The target is a thioredoxin domain-containing protein.

Target sequence: MKKITSPAEFQVSIQSSNLIVAVFKADWCSDCKFIDPFMPEVEAKYEGRLTLIEVDVDQVGDVSQEQNILGIPSFVAYTDGRELVRFVNKLRKSREEIEDFLNKALDVYHTLHDTPETRDTL

Starting minibinder sequence: NLNIEIMDKFFEITEEYYKKIKDSEEDLEDEKEFEIDGERFRVELEADGEELEAWLYDIEDDENIMMSFIFKLR

Predicted structure:
């Protein structure tokens, strides 16, 4: 997972026309440590469909505050510099919940790249 | 899993609302409520003719967005 090292790098990353999913986390976060063992497999499963980037809330300036991240780990999907969907709450997140979120983010992303007549197939 | 059910219901409500308003250019606001396993939730919806935005809250929480959805109309 690509680690974002500055607010400028974050802004450049989310301007991509690809589906970019930011994972907001911290080293002190036990729920973040809970997901660490399986996130490499999740990343591999979605390779070619979306890109995961890692944002440490303590190390990357004010990005988490500016994005209104109120709990970690949190997942926010972006394309073309705008937010599409987010998965933010205080609960521990399972692999199944994270993958369900990624699938819905893909559905939204594909709707933006389809004609209006095909959006009903979501 | 409770989070999955909540997420699915939020998306269902948002997609149903999108289908209802997708041809409208008017500024629209609405609010929906739902319940999963005794927990209540509120969905706020706003459209301005170009975008539909939806926000999911716990029913008693006015400040913390649990999930959001932004969908282009134009």
């Amino acid at each position: 997972m690509k680690k974002i090292t500055s607010p400028a790098e974050f802004q450049v990353s989310i301007q991509s026309s690809n589906l970019i999913v930011a994972v907001f986390k911290a080293d002190w976060c036990s729920d973040c440590k809970f997901i660490d063992p399986f996130m490499p497999e999740v990343e591999a499963k979605y390779e070619g469909r979306l890109t995961l980037i890692e944002v440490d809330v303590d190390q990357v300036g004010d990005v988490s505050q500016e994005q209104n991240i109120l709990g970690i780990p949190s997942f926010v999907a972006y394309t073309d510099g705008r937010e599409l969907v987010r998965f933010v709450n205080k609960l521990r997140k399972s692999r199944e919940e994270i993958e369900d979120f990624l699938n819905k983010a893909l559905d939204v992303y594909h709707t933006l790249h389809d004609t209006p007549e095909t959006r009903d197939t979501l | 899993n409770l989070n999955i059910e909540i997420m699915d219901k939020f998306f269902e409500i948002t997609e149903e609302y999108y289908k209802k308003i997708k041809d409208s250019e008017e500024d629209l606001e609405d609010e929906k409520e739902f319940e999963i396993d005794g927990e209540r939730f509120r969905v706020e919806l706003e459209a301005d003719g170009e975008e539909l935005e939806a926000w999911l809250y716990d029913i008693e929480d006015d400040e913390n967005i649990m999930m959001s959805f932004i969908f282009k109309l134009r």

All structures and binding changes here come from a model's assessment of each variant's interface, not from measurement.

## Variant 1: Two positive charges

What do M7K, N64L and F71R do to the starting binder?

Prediction: They are expected to hurt. Binder Met7 lies against target Phe87, Asp100 and Phe101, Asn64 against target Leu70, and Phe71 against target Thr111, Arg119 and Leu122. The variant cannot be placed reliably, perhaps because charges suit these partly hydrophobic patches poorly. The starting design remains the template, the best so far on which each variant is built.

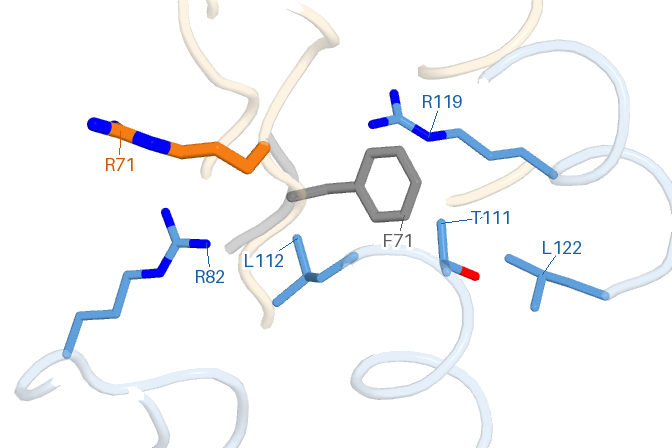
F71R overlaid on the template's pose near target Thr111, Arg119 and Leu122, with the old side chain gray, the new one orange and target residues blue. These views use one predicted model apiece and draw its polar contacts as dashes; the discussion ignores those that don't recur across predictions.

## Variant 2: Along the strand

How do I65R and S68Y fare?

Prediction: The calculation disfavors them. Binder Ile65 only grazes the target, but Ser68 hydrogen-bonds to target Glu83 and pairs backbones with Arg86. A bulky tyrosine may not fit there, though no dependable pose confirms it.

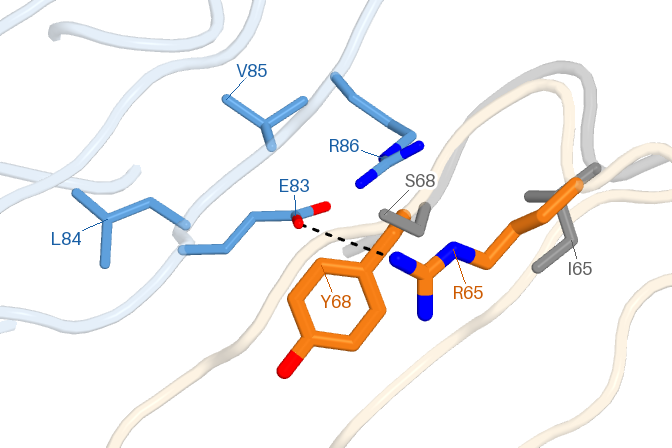
S68Y and I65R with target Glu83, Leu84, Val85 and Arg86.

## Variant 3: Moving a lysine

What if the first helix takes M7K and K19L?

Prediction: This pair is expected to hurt, and its placement is uncertain. Binder Lys19 hardly reaches target Asp120, so suspicion falls on the charge replacing Met7 beside the target's phenylalanines.

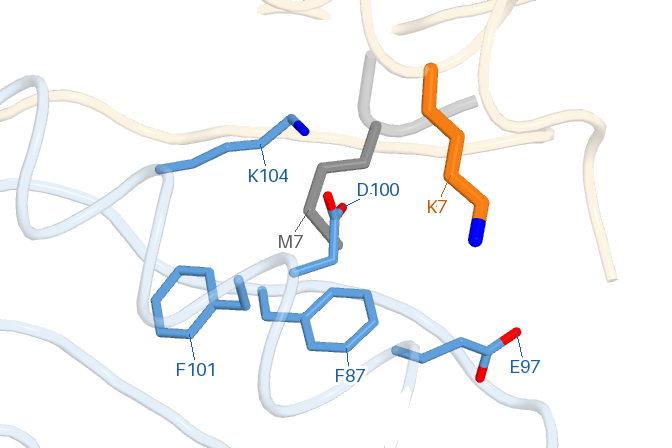
M7K beside target Phe87, Asp100 and Phe101.

## Variant 4: Hydrophobic swaps

What about M7V, Y18W and M66L?

Prediction: The set is disfavored. In the template, Tyr18 rests on target Arg119 and Met66 pairs backbones with target Val88. Valine may be too short to replace Met7, but without a trustworthy pose the cause stays open.

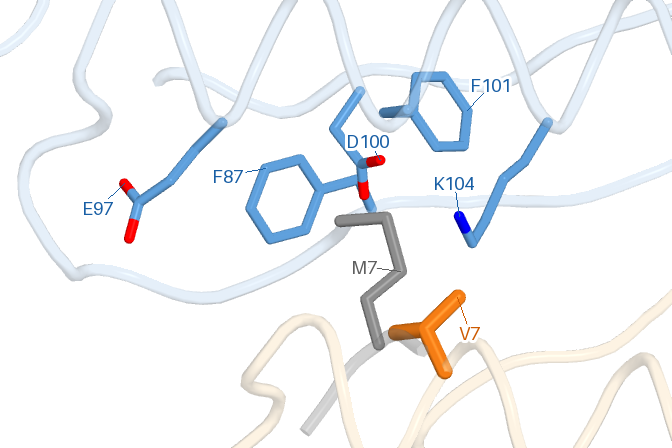
M7V among target Phe87, Asp100 and Phe101.

## Variant 5: Leucine and methionine

Do I4L and F71M matter?

Prediction: Little change is expected. Like isoleucine, binder Leu4 sits against target Glu96, Glu97 and Asp100. Binder Met71 keeps target Thr111 and Leu122 but loses Arg119, while binder Ile70 gains packing with target Leu84. Neither substitution is kept.

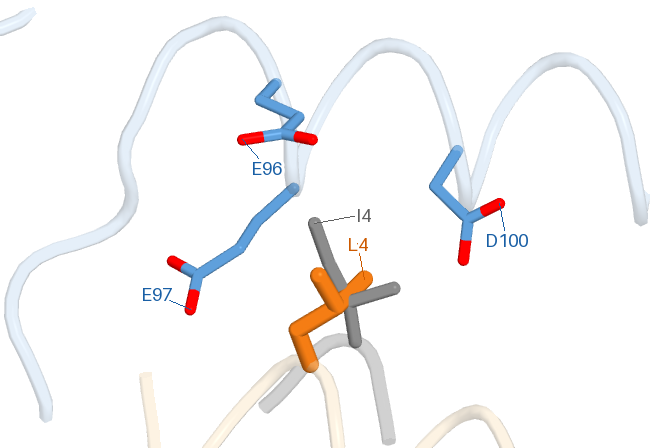
I4L against target Glu96, Glu97 and Asp100.

## Variant 6: Two leucines

What follows from N64L in a loop and F69L in the fourth strand?

Prediction: Together they are expected to hurt. Binder Asn64 and Phe69 originally touch target Leu70 and Val108, respectively. The model settles on no clear arrangement, so contacts cannot say which substitution is responsible.

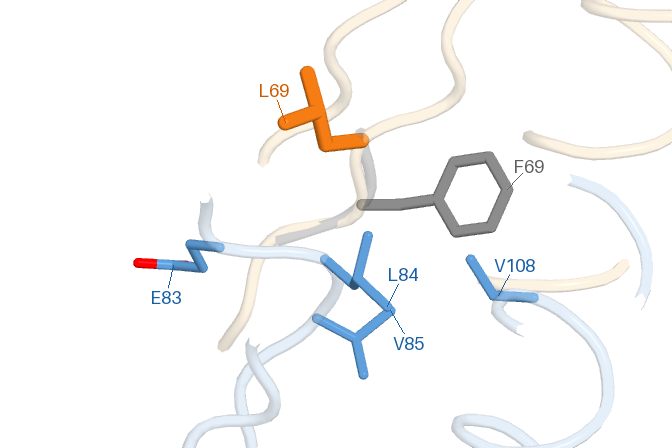
F69L overlaid on the template's pose near target Leu84, Val85 and Val108.

## Variant 7: Aromatic to polar

How does the binder respond to F11Q, Y18E and F71Q?

Prediction: The calculation is roughly indifferent. Binder Gln11 and Gln71 only brush target Lys104 and Thr111, where the rings packed, and Glu18 lets go of target Arg119. Binder Lys72 also loses contacts. A new hydrogen bond from binder Ser68 to the target Arg86 backbone, and packing of binder Phe69 against target Lys104, may compensate. The template stays.

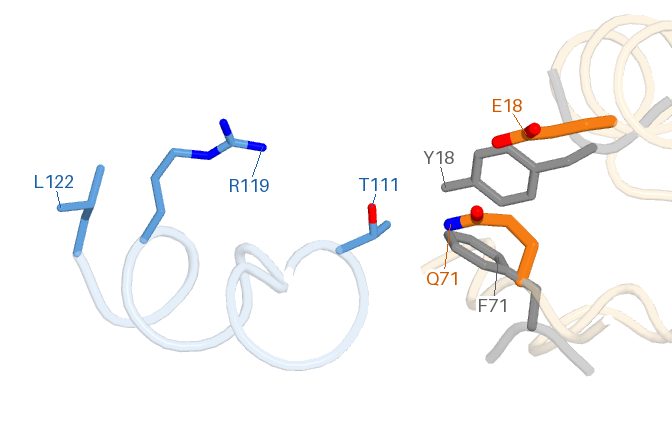
F71Q and Y18E with target Thr111, Arg119 and Leu122.

## Variant 8: Shorter helix side chains

What happens with M7V and E15D?

Prediction: The calculation disfavors the pair and finds no reliable pose. Shortening could pull binder residue 7 away from target Phe87 and Phe101, or residue 15 from target Leu122. Every variant replacing Met7 has lost ground, although none changes it alone.

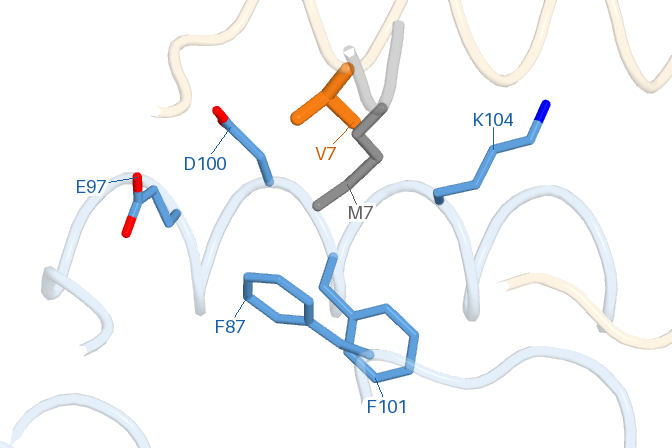
M7V facing target Phe87, Phe101 and Lys104.

## Variant 9: Helix and loop

Where do I4E, F11M and E63Y lead?

Prediction: They are expected to hurt. Binder Phe11 leans on target Lys104, and Glu63 skims target Leu70. The new pose is unresolved, but repulsion is plausible, since glutamate replaces binder Ile4 amid the target's acidic Glu96, Glu97 and Asp100.

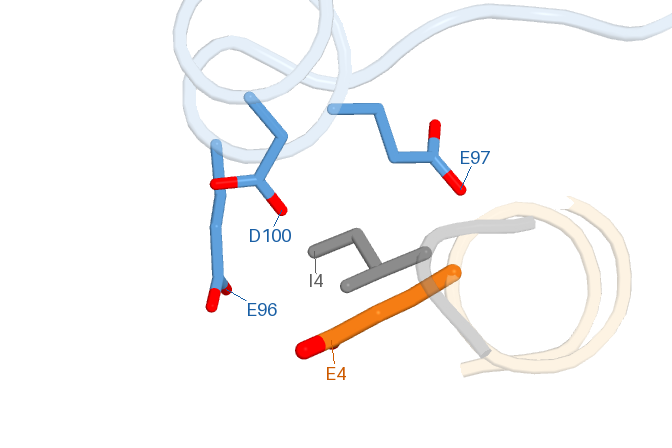
I4E near target Glu96, Glu97 and Asp100.

## Variant 10: Removing two rings

What is the effect of Y18E and F69V?

Prediction: They come out about neutral and are not kept. Binder Val69 still reaches target Val108, suggesting that a ring is optional there. Binder residues 18, 71 and 72 all lose target Arg119, and Phe71 also loses target Thr111, apparently at little cost.

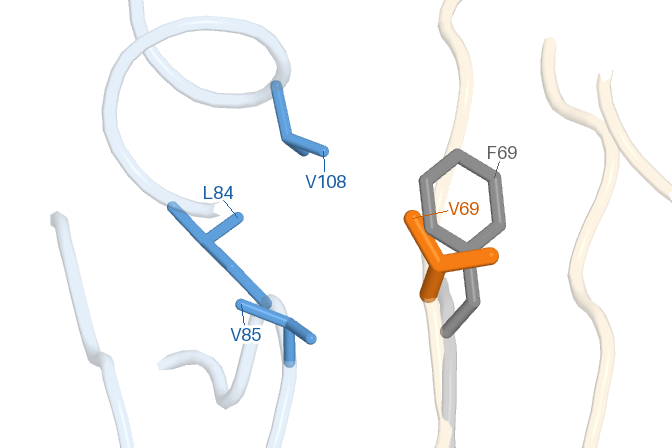
F69V beside target Leu84, Val85 and Val108.

## Variant 11: Two glutamines

How do N1Q and F11Q combine?

Prediction: The combination is disfavored, with no convincing placement. Binder Asn1 and Phe11 originally contact target Glu97 and Lys104, respectively. Since variant 7 tolerates F11Q, the trouble may be N1Q or this particular pairing.

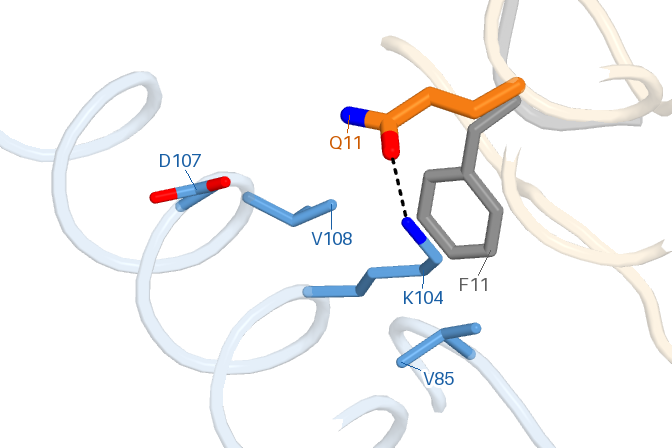
F11Q with target Val85, Lys104, Asp107 and Val108.

## Variant 12: An acid and a ring

What do I4E and M66Y bring?

Prediction: These are expected to hurt, and the geometry is uncertain. Binder Met66 bonds to target Val88 through its backbone, which tyrosine could also do. That leaves I4E, facing the target's acids, as the likelier cause.

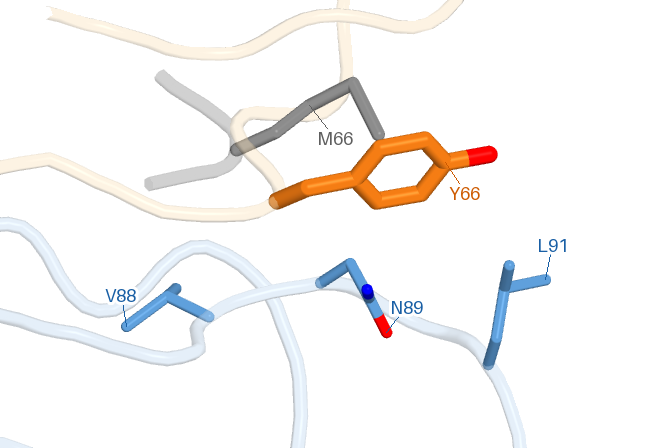
M66Y near target Val88, Asn89 and Leu91.

## Variant 13: Opposite charges

What about I4R with F71E?

Prediction: The calculation disfavors them. On paper, binder Arg4 complements the target's acids and Glu71 complements target Arg119, yet no credible pose emerges. The nonpolar packing of binder Ile4 and Phe71 may be worth more than charge pairing.

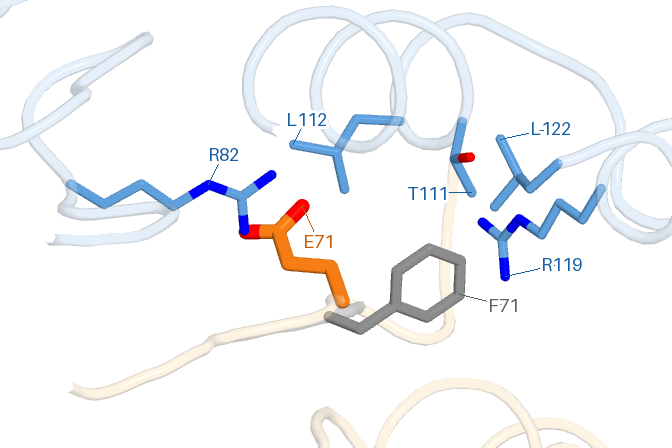
F71E overlaid on the template's pose near target Thr111, Leu112 and Arg119.

## Variant 14: Conservative swaps

How do Y18F, K22R and F69L fare?

Prediction: They are strongly favored, and this becomes the template. Binder Phe18 keeps target Arg119 and adds Leu122. Binder Arg22 preserves the salt bridge to target Asp120 and now packs against it too. Binder Leu69 only skims target Leu84, Val85 and Val108, while binder Phe71 gains target Val108 and Leu112. Binder Lys72 gives up target Leu112, and binder Glu15 picks up target Thr121.

The smaller Leu69 may make room for Phe71. However, F69L also appears in disfavored variant 6, so the credit belongs to the combination.

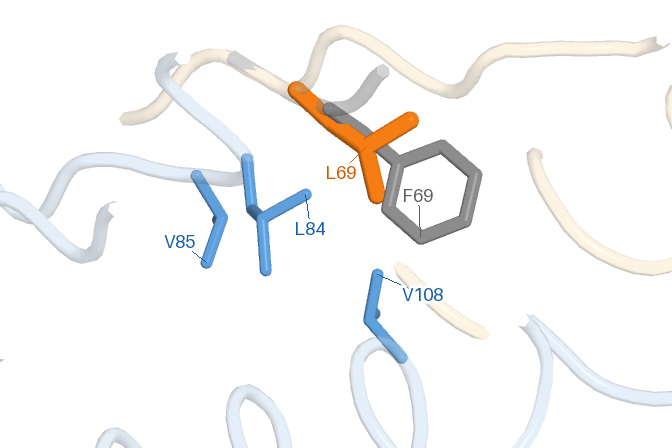
F69L with target Leu84, Val85 and Val108.

## Variant 15: Near both termini

What do L2F and K72P do to the new template?

Prediction: They are expected to help greatly, and both are carried forward. Binder residue 2 makes no lasting target contact before or after. Pro72 keeps lysine's packing against target Arg82 and adds Leu112. Proline may stiffen the strand's end while removing a positive charge near that arginine, though its effect is not separated from L2F.

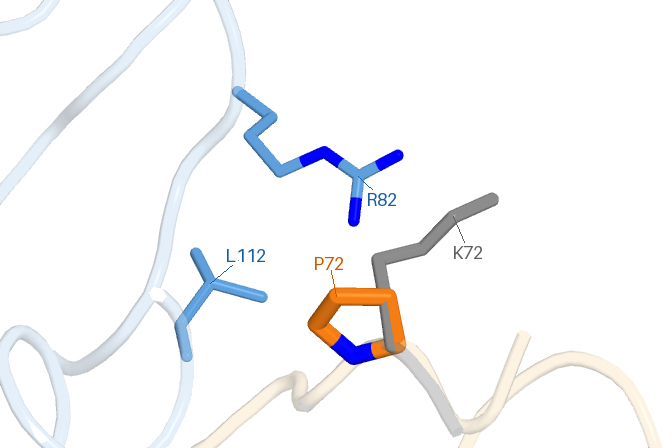
K72P beside target Arg82 and Leu112.

## Variant 16: Replacing two isoleucines

Do I4M and I65V make a difference?

Prediction: The pair is disfavored, so the template stands. Binder Val65 brushes target Val88 and Asn89 just as isoleucine does. Binder Met4 keeps target Glu96 and Asp100 but loses Glu97, which may explain the decline even though binder Met7 gains target Lys104.

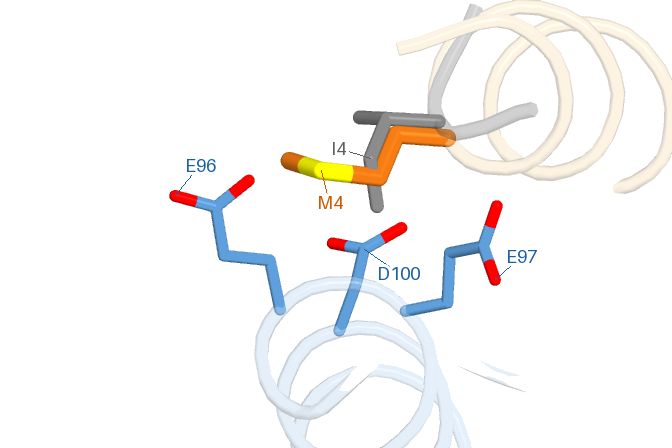
I4M with target Glu96, Glu97 and Asp100.

## Variant 17: Helix, loop and strand

What comes of I4K, N64L and F71M?

Prediction: They are expected to hurt badly and are dropped. Binder Lys4 retains only target Asp100, and Met71 loses the ring's hold on target Val108, Thr111 and Leu112. Binder Met67 also parts from target Phe101. New packing, including binder Leu64 on target Lys90, does not make up for this. Variant 5 tolerates F71M, so the ring may matter more once it sits against Val108 and Leu112, or the accompanying substitutions may be responsible.

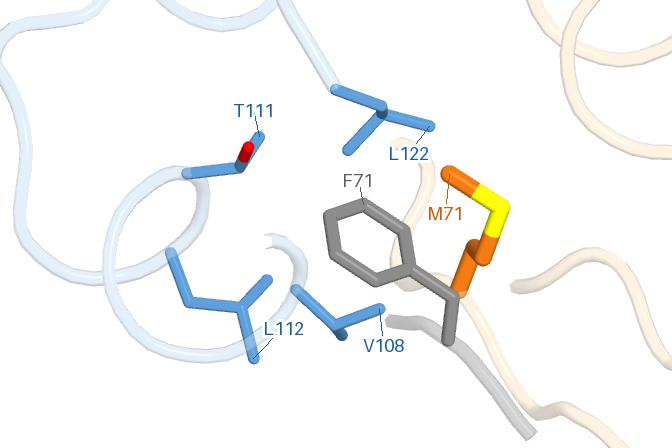
F71M near target Val108, Thr111, Leu112 and Leu122.

## What this target wants

The best design is variant 15, which carries L2F, Y18F, K22R, F69L and K72P and is strongly favored over the start by the calculation.

Final sequence: NFNIEIMDKFFEITEEYFKKIRDSEEDLEDEKEFEIDGERFRVELEADGEELEAWLYDIEDDENIMMSLIFPLR

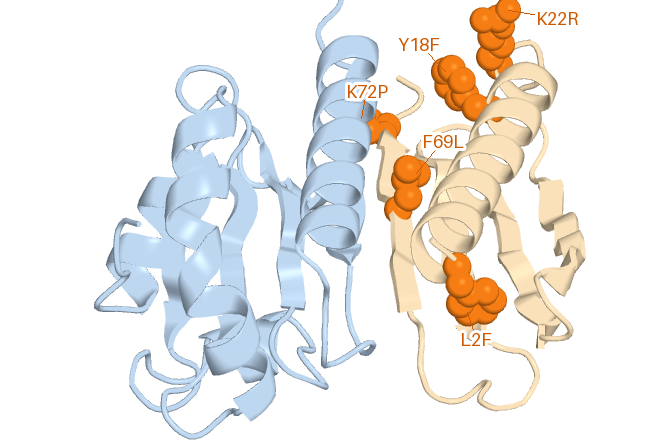
The final complex, with the target pale blue, the binder pale orange and side chains that differ from the start as orange spheres.

The predictions favor a binder that pairs a strand with the target and lays a helix alongside it. In the confidently modelled final interface, binder Met66, Ser68 and Ile70 form backbone hydrogen bonds with target Val88, Arg86 and Leu84. Binder Met7 and Met67 cover target Phe87 and Phe101 with long, nonpolar side chains.

On the helix, the predictions favor isoleucine or leucine at binder position 4, despite its acidic surroundings. Binder Asn3 hydrogen-bonds to target Glu97, and binder Asp8 forms a salt bridge with target Lys104. At the strand's end, the favored arrangement puts binder Phe71 against target Val108, Thr111 and Leu112, with a compact Pro72 against target Arg82 and Leu112. Binder positions 18 and 69 appear more forgiving.

The calculations argue against replacing Met7, charging position 4 or introducing N64L. Every variant that does so is disfavored, although each also carries other substitutions.